# Binder edits around a helical tyrosine and its charged neighbors

A tyrosine on a helix gives this site its character: a broad aromatic ring with a polar tip, close to basic side chains and a glycine-containing loop. It belongs to a helix-hairpin-helix DNA-binding motif class 1 domain-containing protein from Chloroflexota. The binder was a 67-residue minibinder.

Target: MKNDGIIKVFQDIADLLELKGENPYKIRAYHNVVHAIKHLPVEVEQLVAEDRLKEVPGVGEAITKKLTELVTTGRLNYYEKLKAEFPEGVTALLDIPGVGPRTAMLLVTGLGIKSIDELETVIVGGKLAGLPHVGDKTAENILHHIKAMRSRQGLVSEWQG

Starting binder: SSSSRYISQAEFDALILDFLDELEEEGGSSSAARSIVDELMDKYRKNNFTREEVEDVLRRFKEELSQ

A model of the two together, with the target as the first chain:
């Protein structure tokens, strides 16, 4: 698994723990890991293979075990169990810049949204404005980010088509 | 490892995560330990500690919570 995928998993863990009201120092430890990985000059995969995770600031025994499992198996059981405690779609919506854990949860529980595609349809149809704490500016920002993500994804996928 | 220097915030947070994960593996709840961790963090903000001092305190709390 490449660093971007690892960052997604650990960012999701921090966000889901926040929704549970977990210990803020536990949550901050996961944010520290995300920050550290974003600044690594090499892939975490390489550090695991070379037994060099101890060189990464903020990586203790718990994080070393989780990074090693994720990199060597492509899955993290802790993450899958944590994710299963929440409605389908929450972690997909967290991919959208500007959509935090509370907003993602509101969209899923309030409108039954399970994917970015469904959210885009709801915004275009004007049905988002009825939710508390989701104003027109927020809806416009979300739609902008969804379209930007798809434009970037389409460019990468069809590079040379 | 053994160092006389003061622990950094990132090192402290990593030790707290290790402590909480160990309690969860033994059937404890991280929220049951919340007040202990809050007290330790408050002392950390007011004083400087070495890594060994923090590890020692956390080991003692873990033993106490396992009773």
């Amino acid at each position: 698994m490449k660093n971007d995928g690892i960052i997604k998993v650990f960012q999701d863990i921090a966000d889901l723990l926040e929704l549970k009201g977990e210990n803020p120092y536990k949550i901050r430890a996961y944010h520290n890991v995300v920050h550290a990985i974003k600044h690594l000059p090499v892939e975490v995969e390489q550090l695991v293979a070379e037994d060099r995770l101890k060189e990464v600031p903020g990586v203790g025994e718990a994080i070393t075990k989780k990074l090693t499992e994720l990199v060597t198996t492509g899955r993290l059981n802790y993450y899958e169990k944590l994710k299963a405690e929440f409605p389908e779609g929450v972690t997909a919506l967290l991919d959208i810049p500007g959509v935090g854990p509370r907003t993602a949860m509101l969209l899923v529980t309030g409108l039954g949204i399970k994917s970015i595609d469904e959210l885009e349809t709801v915004i275009v149809g004007g049905k988002l404005a009825g939710l508390p704490h989701v104003g027109d500016k927020t809806a416009e920002n979300i739609l902008h980010h969804i379209k930007a993500m798809r434009s970037r994804q389409g460019l990468v996928s069809e590079w040379q088509g | 490892s053994s160092s006389s220097r003061y622990i950094s915030q990132a090192e402290f947070d990593a030790l707290i995560l290790d402590f909480l994960d160990e309690l969860e593996e033994e059937g404890g709840s991280s929220s049951a330990a919340r007040s202990i961790v809050d007290e330790l963090m408050d002392k950390y903000r007011k004083n400087n500690f070495t890594r060994e001092e923090v590890e020692d305190v956390l080991r003692r709390f873990k033993e106490e919570l396992s009773q």

The tyrosine is the target's Tyr25. In the starting model, Val37 and Met41 on binder helix 2 packed against it. Helix 1 supplied most other contacts: Leu17 lay over Lys26, Ala29, Tyr30 and Ile63, while Asp13 paired with Arg28 and Asp21 with Lys66. Structures and outcomes alike were computed: each result is a predicted shift in binding that nobody has measured, and whether any design really binds is unknown.

## A10G + E24N

Both edits fell on helix 1. Ala10 only grazed the target's Asn32 and Gly58. Glu24 formed a salt bridge with Lys26, although it also sat near the like-charged Glu22.

The predicted binding call for A10G + E24N was a loss, and the starting design stayed in place. Gly10 kept the same light touch, but Asn24 held no steady contact. Losing the charge pair with Lys26, with nothing in exchange, may have contributed.

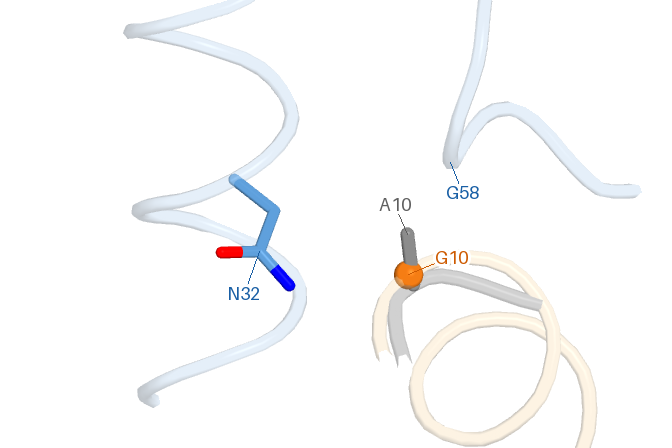
Close-up of A10G beside the target's Asn32 and Gly58, with the old side chain in gray, the new one in orange and the target's residues in blue. Throughout, dashed lines are the polar contacts of just the one model drawn; the discussion ignores those that don't recur across predictions.

## L17R + E25H + M41S + R45V

Leu17 covered Lys26, Ala29, Tyr30 and Ile63 from helix 1, where Glu25 had no steady contact. On helix 2, Met41 packed on Tyr25 and Arg45 sat near the like-charged Arg28.

Introduced into the best design so far, L17R + E25H + M41S + R45V produced a large predicted loss in binding and was not kept. The model gave no dependable placement for the new side chains. L17R probably hurt by putting a positive charge where a nonpolar side chain had covered a largely nonpolar patch beside Lys26.

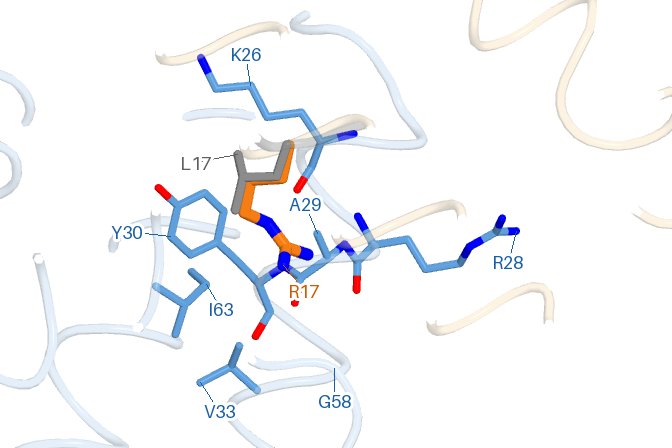
Close-up of L17R, with the variant laid onto the earlier design's pose, near the target's Lys26, Ala29, Tyr30 and Ile63.

## E22D + R34K

Glu22, on helix 1, sat near the target's Glu61, a like charge. Arg34, on helix 2, packed on Asn23 and Pro24. Both edits preserved charge.

Predicted binding after E22D + R34K was on par with that of the best design so far, which remained the starting design. Asp22 had no steady contact, and Lys34 kept Pro24 but gave up Asn23. The small change in chemistry fits the flat result.

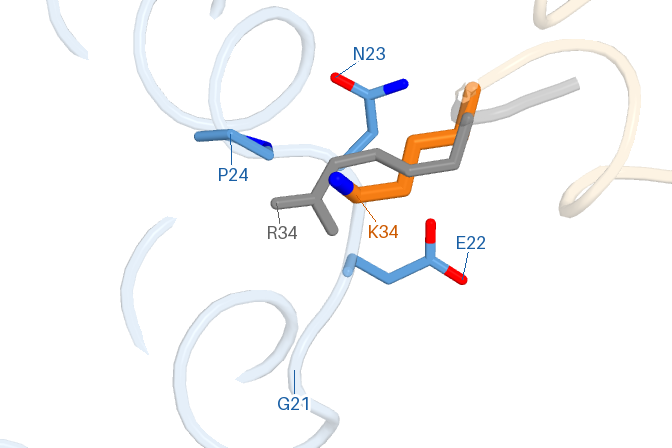
Close-up of R34K beside the target's Asn23 and Pro24.

## Q9E + I16L + D18M + R34Y

On helix 1, Gln9 packed on Arg28, Ile16 brushed Tyr25, and Asp18 hydrogen-bonded through its side chain to the backbone of Glu61 and Ala62. Arg34 on helix 2 rested on Asn23 and Pro24.

The predicted binding call for Q9E + I16L + D18M + R34Y was a large loss, so the variant was dropped. Its new contacts could not be read reliably. Methionine cannot replace the hydrogen bonds of Asp18's carboxylate, a likely part of the cost, though four edits were mixed.

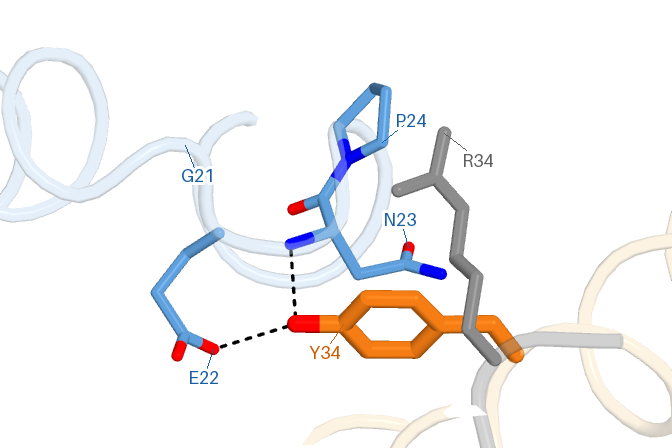
Close-up of R34Y beside the target's Asn23 and Pro24.

## Q9E + R34L + V37Q

Q9E returned in different company. Gln9 packed on Arg28, Arg34 on Asn23 and Pro24, and Val37 on Tyr25.

Introduced into the best design so far, Q9E + R34L + V37Q produced no net change in predicted binding, and the starting design still stood. Glu9 kept its packing on Arg28 and added a salt bridge. Leu34 and Gln37 each merely skimmed Asn23, while the unchanged Asp18 gained packing on Gly60. The new charge pair may have offset the lost packing on helix 2.

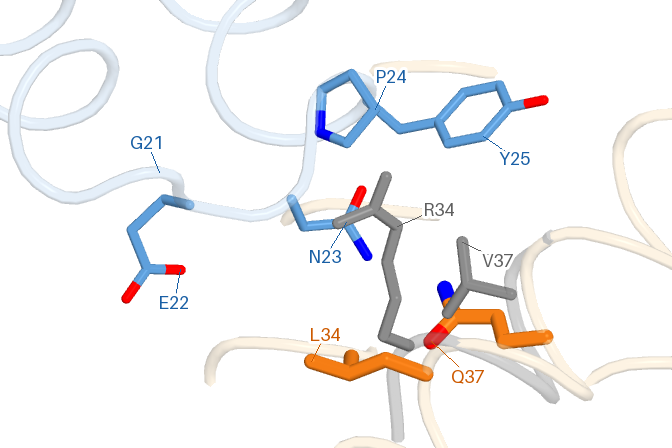
Close-up of R34L and V37Q near the target's Asn23, Pro24 and Tyr25.

## D13E + L17Y

Asp13 formed a salt bridge with Arg28, packed on Ala29 and hydrogen-bonded to Asn32. One helical stretch further along, Leu17 covered Lys26, Ala29, Tyr30 and Ile63.

Predicted binding after D13E + L17Y was worse than that of the best design so far, and neither edit was carried forward. The modelled contacts were too uncertain to interpret. Both replacements were larger than the originals, so crowding is a possible reason.

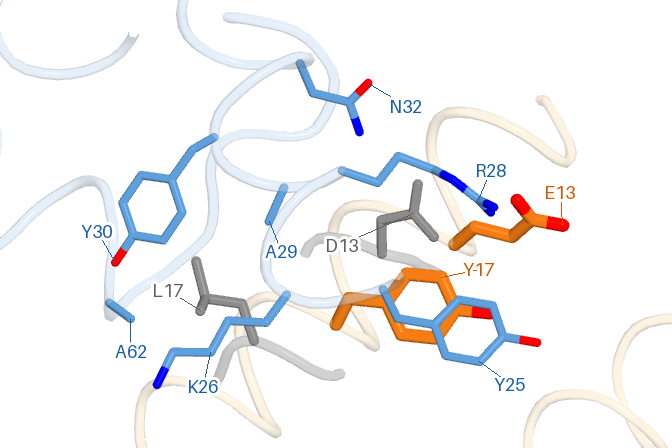
Close-up of L17Y and D13E near the target's Arg28, Ala29, Tyr30 and Asn32.

## D13E + L17A + L20Y

The same Asp13 and Leu17 contacts were at stake, along with those of Leu20, which packed on Asn23 and Lys26 from helix 1.

The predicted binding call for D13E + L17A + L20Y was a large loss, leaving the starting design as the best so far. Again the new side chains had no trustworthy placement. Alanine is much smaller than leucine and probably left the patch around Tyr30 and Ile63 poorly covered.

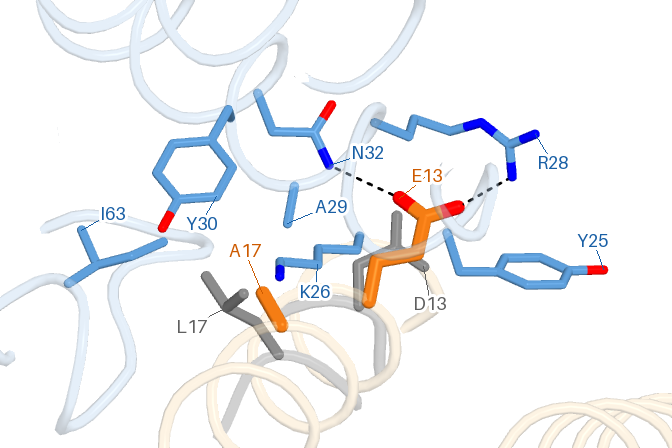
Close-up of D13E and L17A near the target's Arg28, Ala29, Tyr30 and Ile63.

## D13S + F61Y

Here Asp13, with its links to Arg28, Ala29 and Asn32, became a short, uncharged serine. Phe61, on helix 3, had no steady target contact.

Introduced into the best design so far, D13S + F61Y produced a predicted gain in binding and became the new best. Ser13 still packed on Arg28 and Ala29 but lost the salt bridge and the hydrogen bond; Tyr61 touched nothing steadily. The contacts do not explain the gain, and the two edits were not separated.

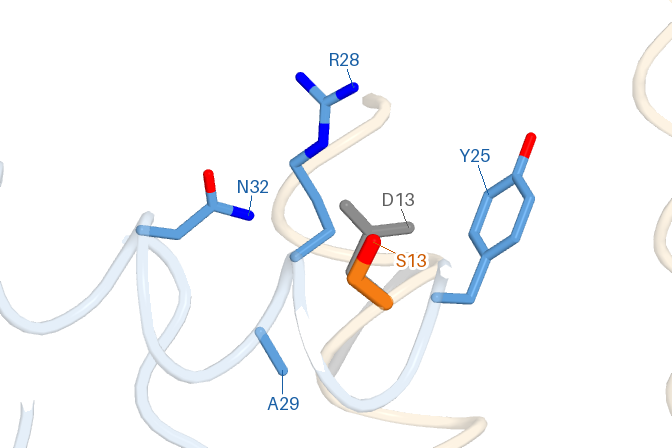
Close-up of D13S beside the target's Arg28, Ala29 and Asn32.

## Q9E + S13I

Gln9 packed on Arg28, and the newly installed Ser13 packed on Arg28 and Ala29.

Predicted binding after Q9E + S13I was better than that of the best design so far, and both edits were kept. Glu9 formed a salt bridge with Arg28, while Ile13 packed on Tyr25, Arg28 and Ala29. A likely reason is that the acid met Arg28's charge while isoleucine offered more nonpolar surface than serine.

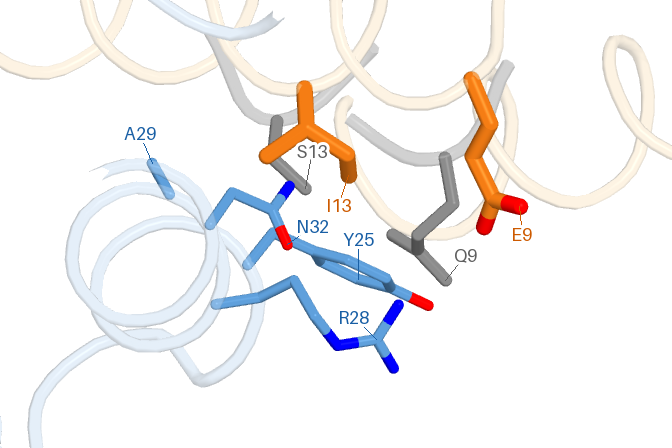
Close-up of S13I and Q9E near the target's Tyr25, Arg28 and Ala29.

## I16A + E24D + M41F

Ile16 lightly touched Tyr25, Glu24 paired with Lys26 despite nearby Glu22, and Met41 packed on Tyr25.

The predicted binding call for I16A + E24D + M41F was no change, so the Q9E + S13I design was retained. Ala16, Asp24 and Phe41 reproduced the old contacts, and the unchanged Asp38 on helix 2 gained a hydrogen bond to Tyr25 and packing against it. Keeping the charge at 24 and a nonpolar side chain at 41 plausibly helped hold binding level.

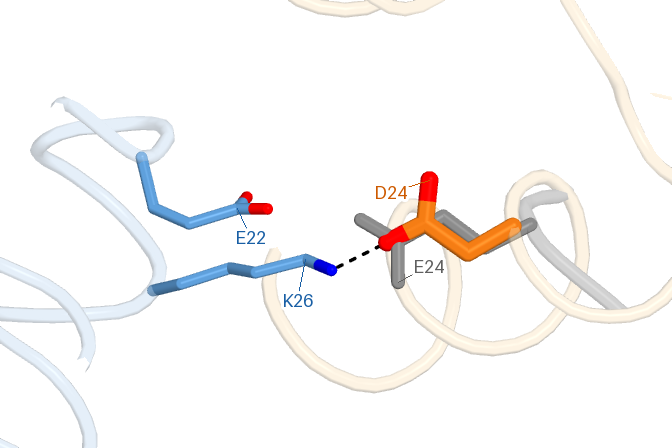
Close-up of E24D beside the target's Glu22 and Lys26.

## I16R + D18H

Ile16 grazed Tyr25. Asp18 hydrogen-bonded to the backbone of Glu61 and Ala62, although its charge lay close to Glu61's.

Introduced into the best design so far, I16R + D18H produced a large predicted loss in binding and was set aside. No new contact could be assigned with confidence. Losing Asp18's carboxylate is a plausible cause, but the arginine arrived at the same time.

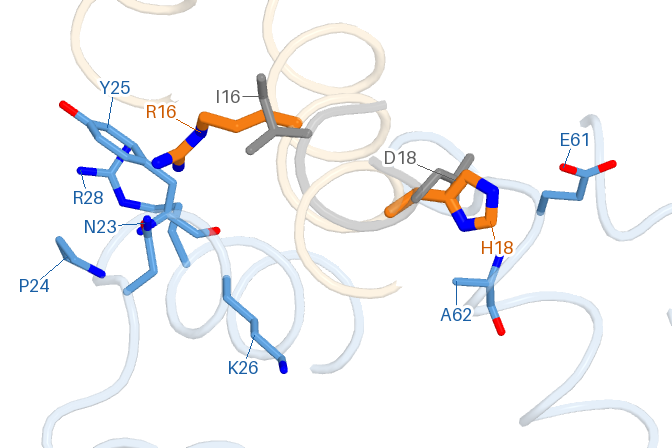
Close-up of D18H and I16R, with the variant laid onto the earlier design's pose, near the target's Tyr25, Arg28, Glu61 and Ala62.

## D18V + L20I + D21N + D38P

Asp18 again held the backbone of Glu61 and Ala62. Leu20 packed on Asn23 and Lys26, Asp21 paired with Lys26 and Lys66 and packed on Ala62, and Asp38 on helix 2 brushed Tyr25.

Predicted binding after D18V + L20I + D21N + D38P was far worse than that of the best design so far, which was left unchanged. The replacement contacts were unclear. Removing the acids at 18 and 21, both with polar roles, probably contributed.

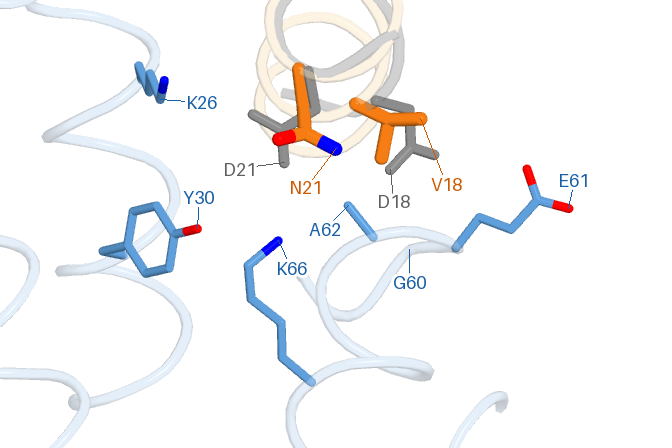
Close-up of D18V and D21N, with the variant laid onto the earlier design's pose, near the target's Lys26, Glu61, Ala62 and Lys66.

## A10I + E24L

Ala10 lightly touched Asn32 and Gly58; Glu24 held its salt bridge with Lys26.

The predicted binding call for A10I + E24L was no change, and neither edit was adopted. Ile10 packed on Pro57, whereas Leu24 only skimmed Lys26. New nonpolar contact at one position may have balanced the lost charge pair at the other.

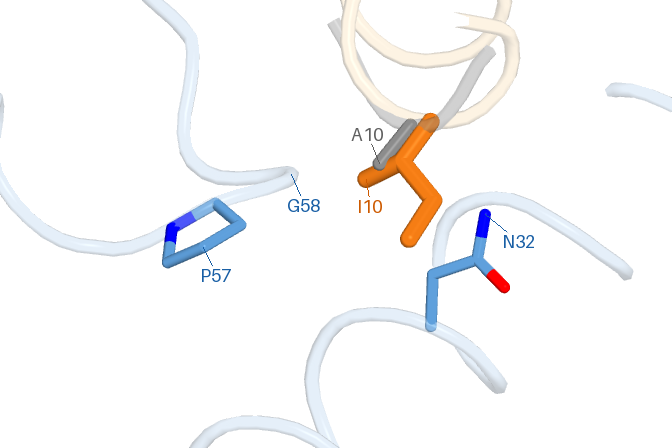
Close-up of A10I near the target's Asn32, Pro57 and Gly58.

## E11D + E22S + M41F + V54A

Glu11 on helix 1 and Val54 on helix 3 had no steady target contact. Glu22 sat near the like-charged Glu61, and Met41 packed on Tyr25.

Introduced into the best design so far, E11D + E22S + M41F + V54A produced a predicted gain in binding and became the new best. Asp11's side chain hydrogen-bonded to the backbone of Gly58, and Phe41 packed on Tyr25. Ser22 and Ala54 had no steady contact. Unchanged Ile16 now packed on Tyr25, and Asp38 hydrogen-bonded to it. The added polar contact at Gly58 may have helped, but no single edit was isolated.

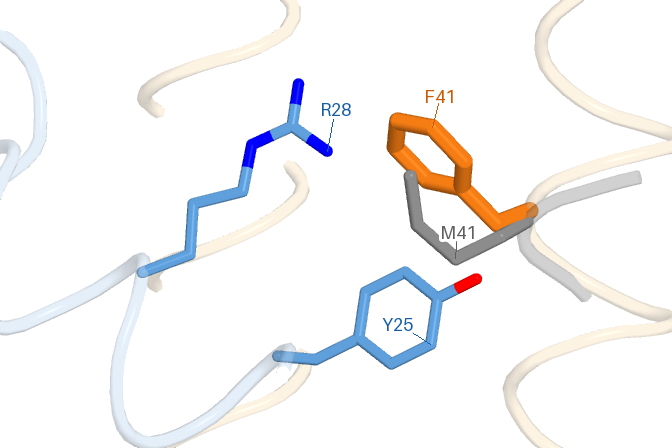
Close-up of M41F near the target's Tyr25 and Arg28.

## A10P + D21E + R34L

Ala10, near the start of helix 1, grazed Asn32 and Gly58. Asp21 paired with Lys26 and Lys66, and Arg34 packed on Pro24.

Predicted binding after A10P + D21E + R34L was better than that of the best design so far, so all three edits were carried forward. Pro10 touched Asn32, Pro57 and Gly58 lightly. Glu21 kept Lys66 and hydrogen-bonded to Tyr30, and Leu34 packed on Pro24 and Tyr25. Leu17 lost its packing on Ala62. Leucine's nonpolar surface plausibly suited the proline and tyrosine.

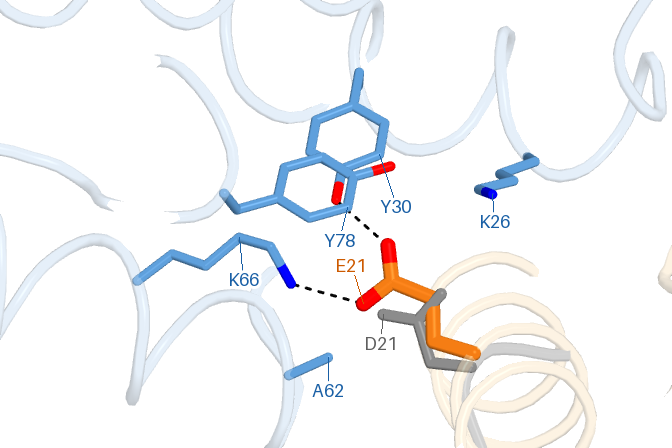
Close-up of D21E near the target's Lys26, Tyr30, Ala62 and Lys66.

## S2R + R45Q + E64R

Ser2 lay in a loop, Arg45 on helix 2 and Glu64 on helix 3. None had a steady target contact.

The predicted binding call for S2R + R45Q + E64R was no change, and the A10P + D21E + R34L design stood. All three new side chains also lacked steady contacts, which fits the level result.

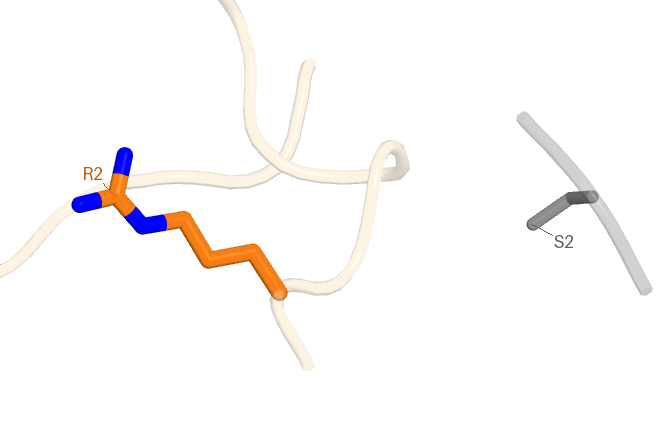
Close-up of S2R, with the old binder laid onto the new pose and no target residue close enough to be drawn.

## A14N + L17Y + D18L + E21K

Ala14 packed on Gly58, and Leu17 on Lys26, Ala29, Tyr30 and Ile63. Asp18 held the backbone of Glu61 and Ala62; Glu21 paired with Lys66 and hydrogen-bonded to Tyr30.

Introduced into the best design so far, A14N + L17Y + D18L + E21K produced a large predicted loss in binding and was rejected. The new contacts remained unresolved. Lysine at 21 would replace attraction to Lys66 with repulsion, a likely contributor among the four edits.

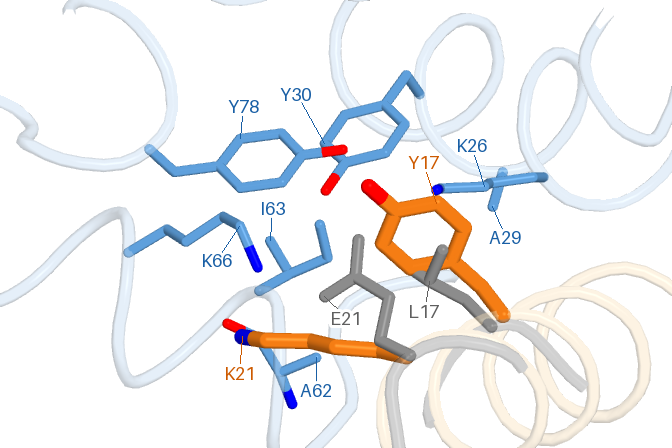
Close-up of L17Y and E21K, with the variant laid onto the earlier design's pose, near the target's Lys26, Tyr30, Ile63 and Lys66.

## I16L + V37Q

Ile16 and Val37 both packed on Tyr25, from helix 1 and helix 2 respectively.

Predicted binding after I16L + V37Q was worse than that of the best design so far, which was kept. Leu16 and Gln37 still packed on Tyr25, and Gln37 added a hydrogen bond to Asn23, but Leu34 lost its packing on Tyr25. That lost nonpolar contact may explain part of the decline.

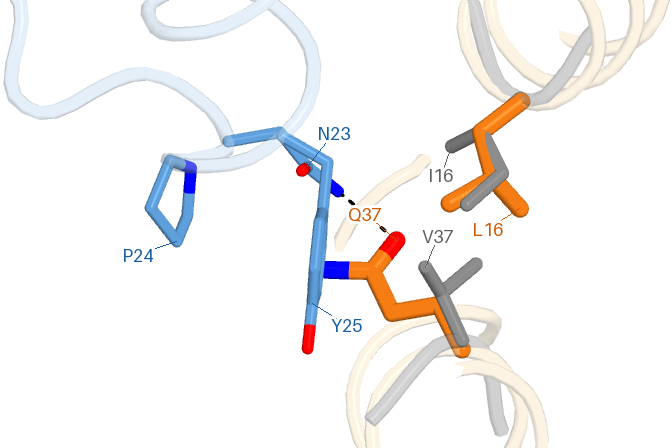
Close-up of V37Q and I16L near the target's Asn23, Pro24 and Tyr25.

## The best design overall

The A10P + D21E + R34L variant, with the edits retained before it, finished as the overall best. Its predicted binding was far better than the starting design's.

Final binder: SSSSRYISEPDFIALILDFLESLEEEGGSSSAALSIVDELFDKYRKNNFTREEAEDVLRRYKEELSQ

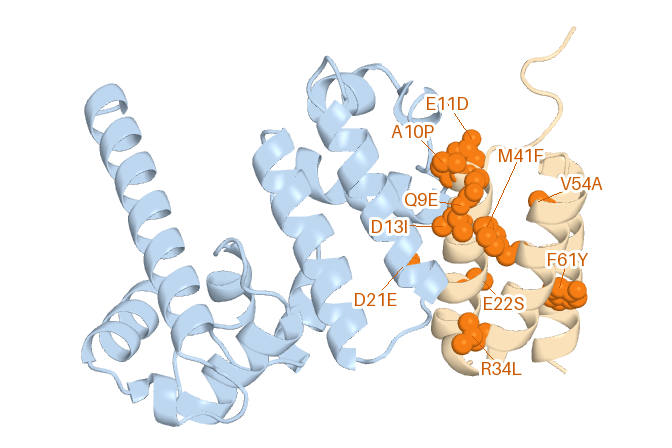
The whole final complex, with the target in pale blue, the binder in pale orange and the side chains that differ from the start as orange spheres.

## What this target wants from a binder

The predictions favored a nonpolar surface around Tyr25. Ile13, Ile16, Leu34, Val37 and Phe41 supplied it in the final model, with Asp38 adding a hydrogen bond. Position 16 tolerated alanine in one mixed variant, and V37Q was neutral in one setting but part of a loss in another. Serine at 41 appeared only in a large mixed loss.

Leucine was the favored choice at 17, over Ala29, Tyr30 and Ile63: arginine, alanine and tyrosine all came with losses, always beside other edits. Leu20 also looked worth keeping, though its two replacements were tested only in mixed variants.

Acids suited particular places. Glu9 faced Arg28, and Glu21 faced Lys66 and Tyr30; asparagine or lysine at 21 accompanied large losses. Asp18 deserved special caution, since every replacement came with a large predicted loss, though never alone. An acid at 24 could pair with Lys26, but leucine there was tolerated alongside A10I.

At 13, serine and then isoleucine accompanied gains, so the original salt bridge with Arg28 was not essential in the predictions. Near Gly58, they favored keeping small Ala14 and placing Asp11 within reach of the loop backbone. The main things to avoid were positive charge near Lys66, loss of nonpolar cover at 17, and loss of the acid at 18.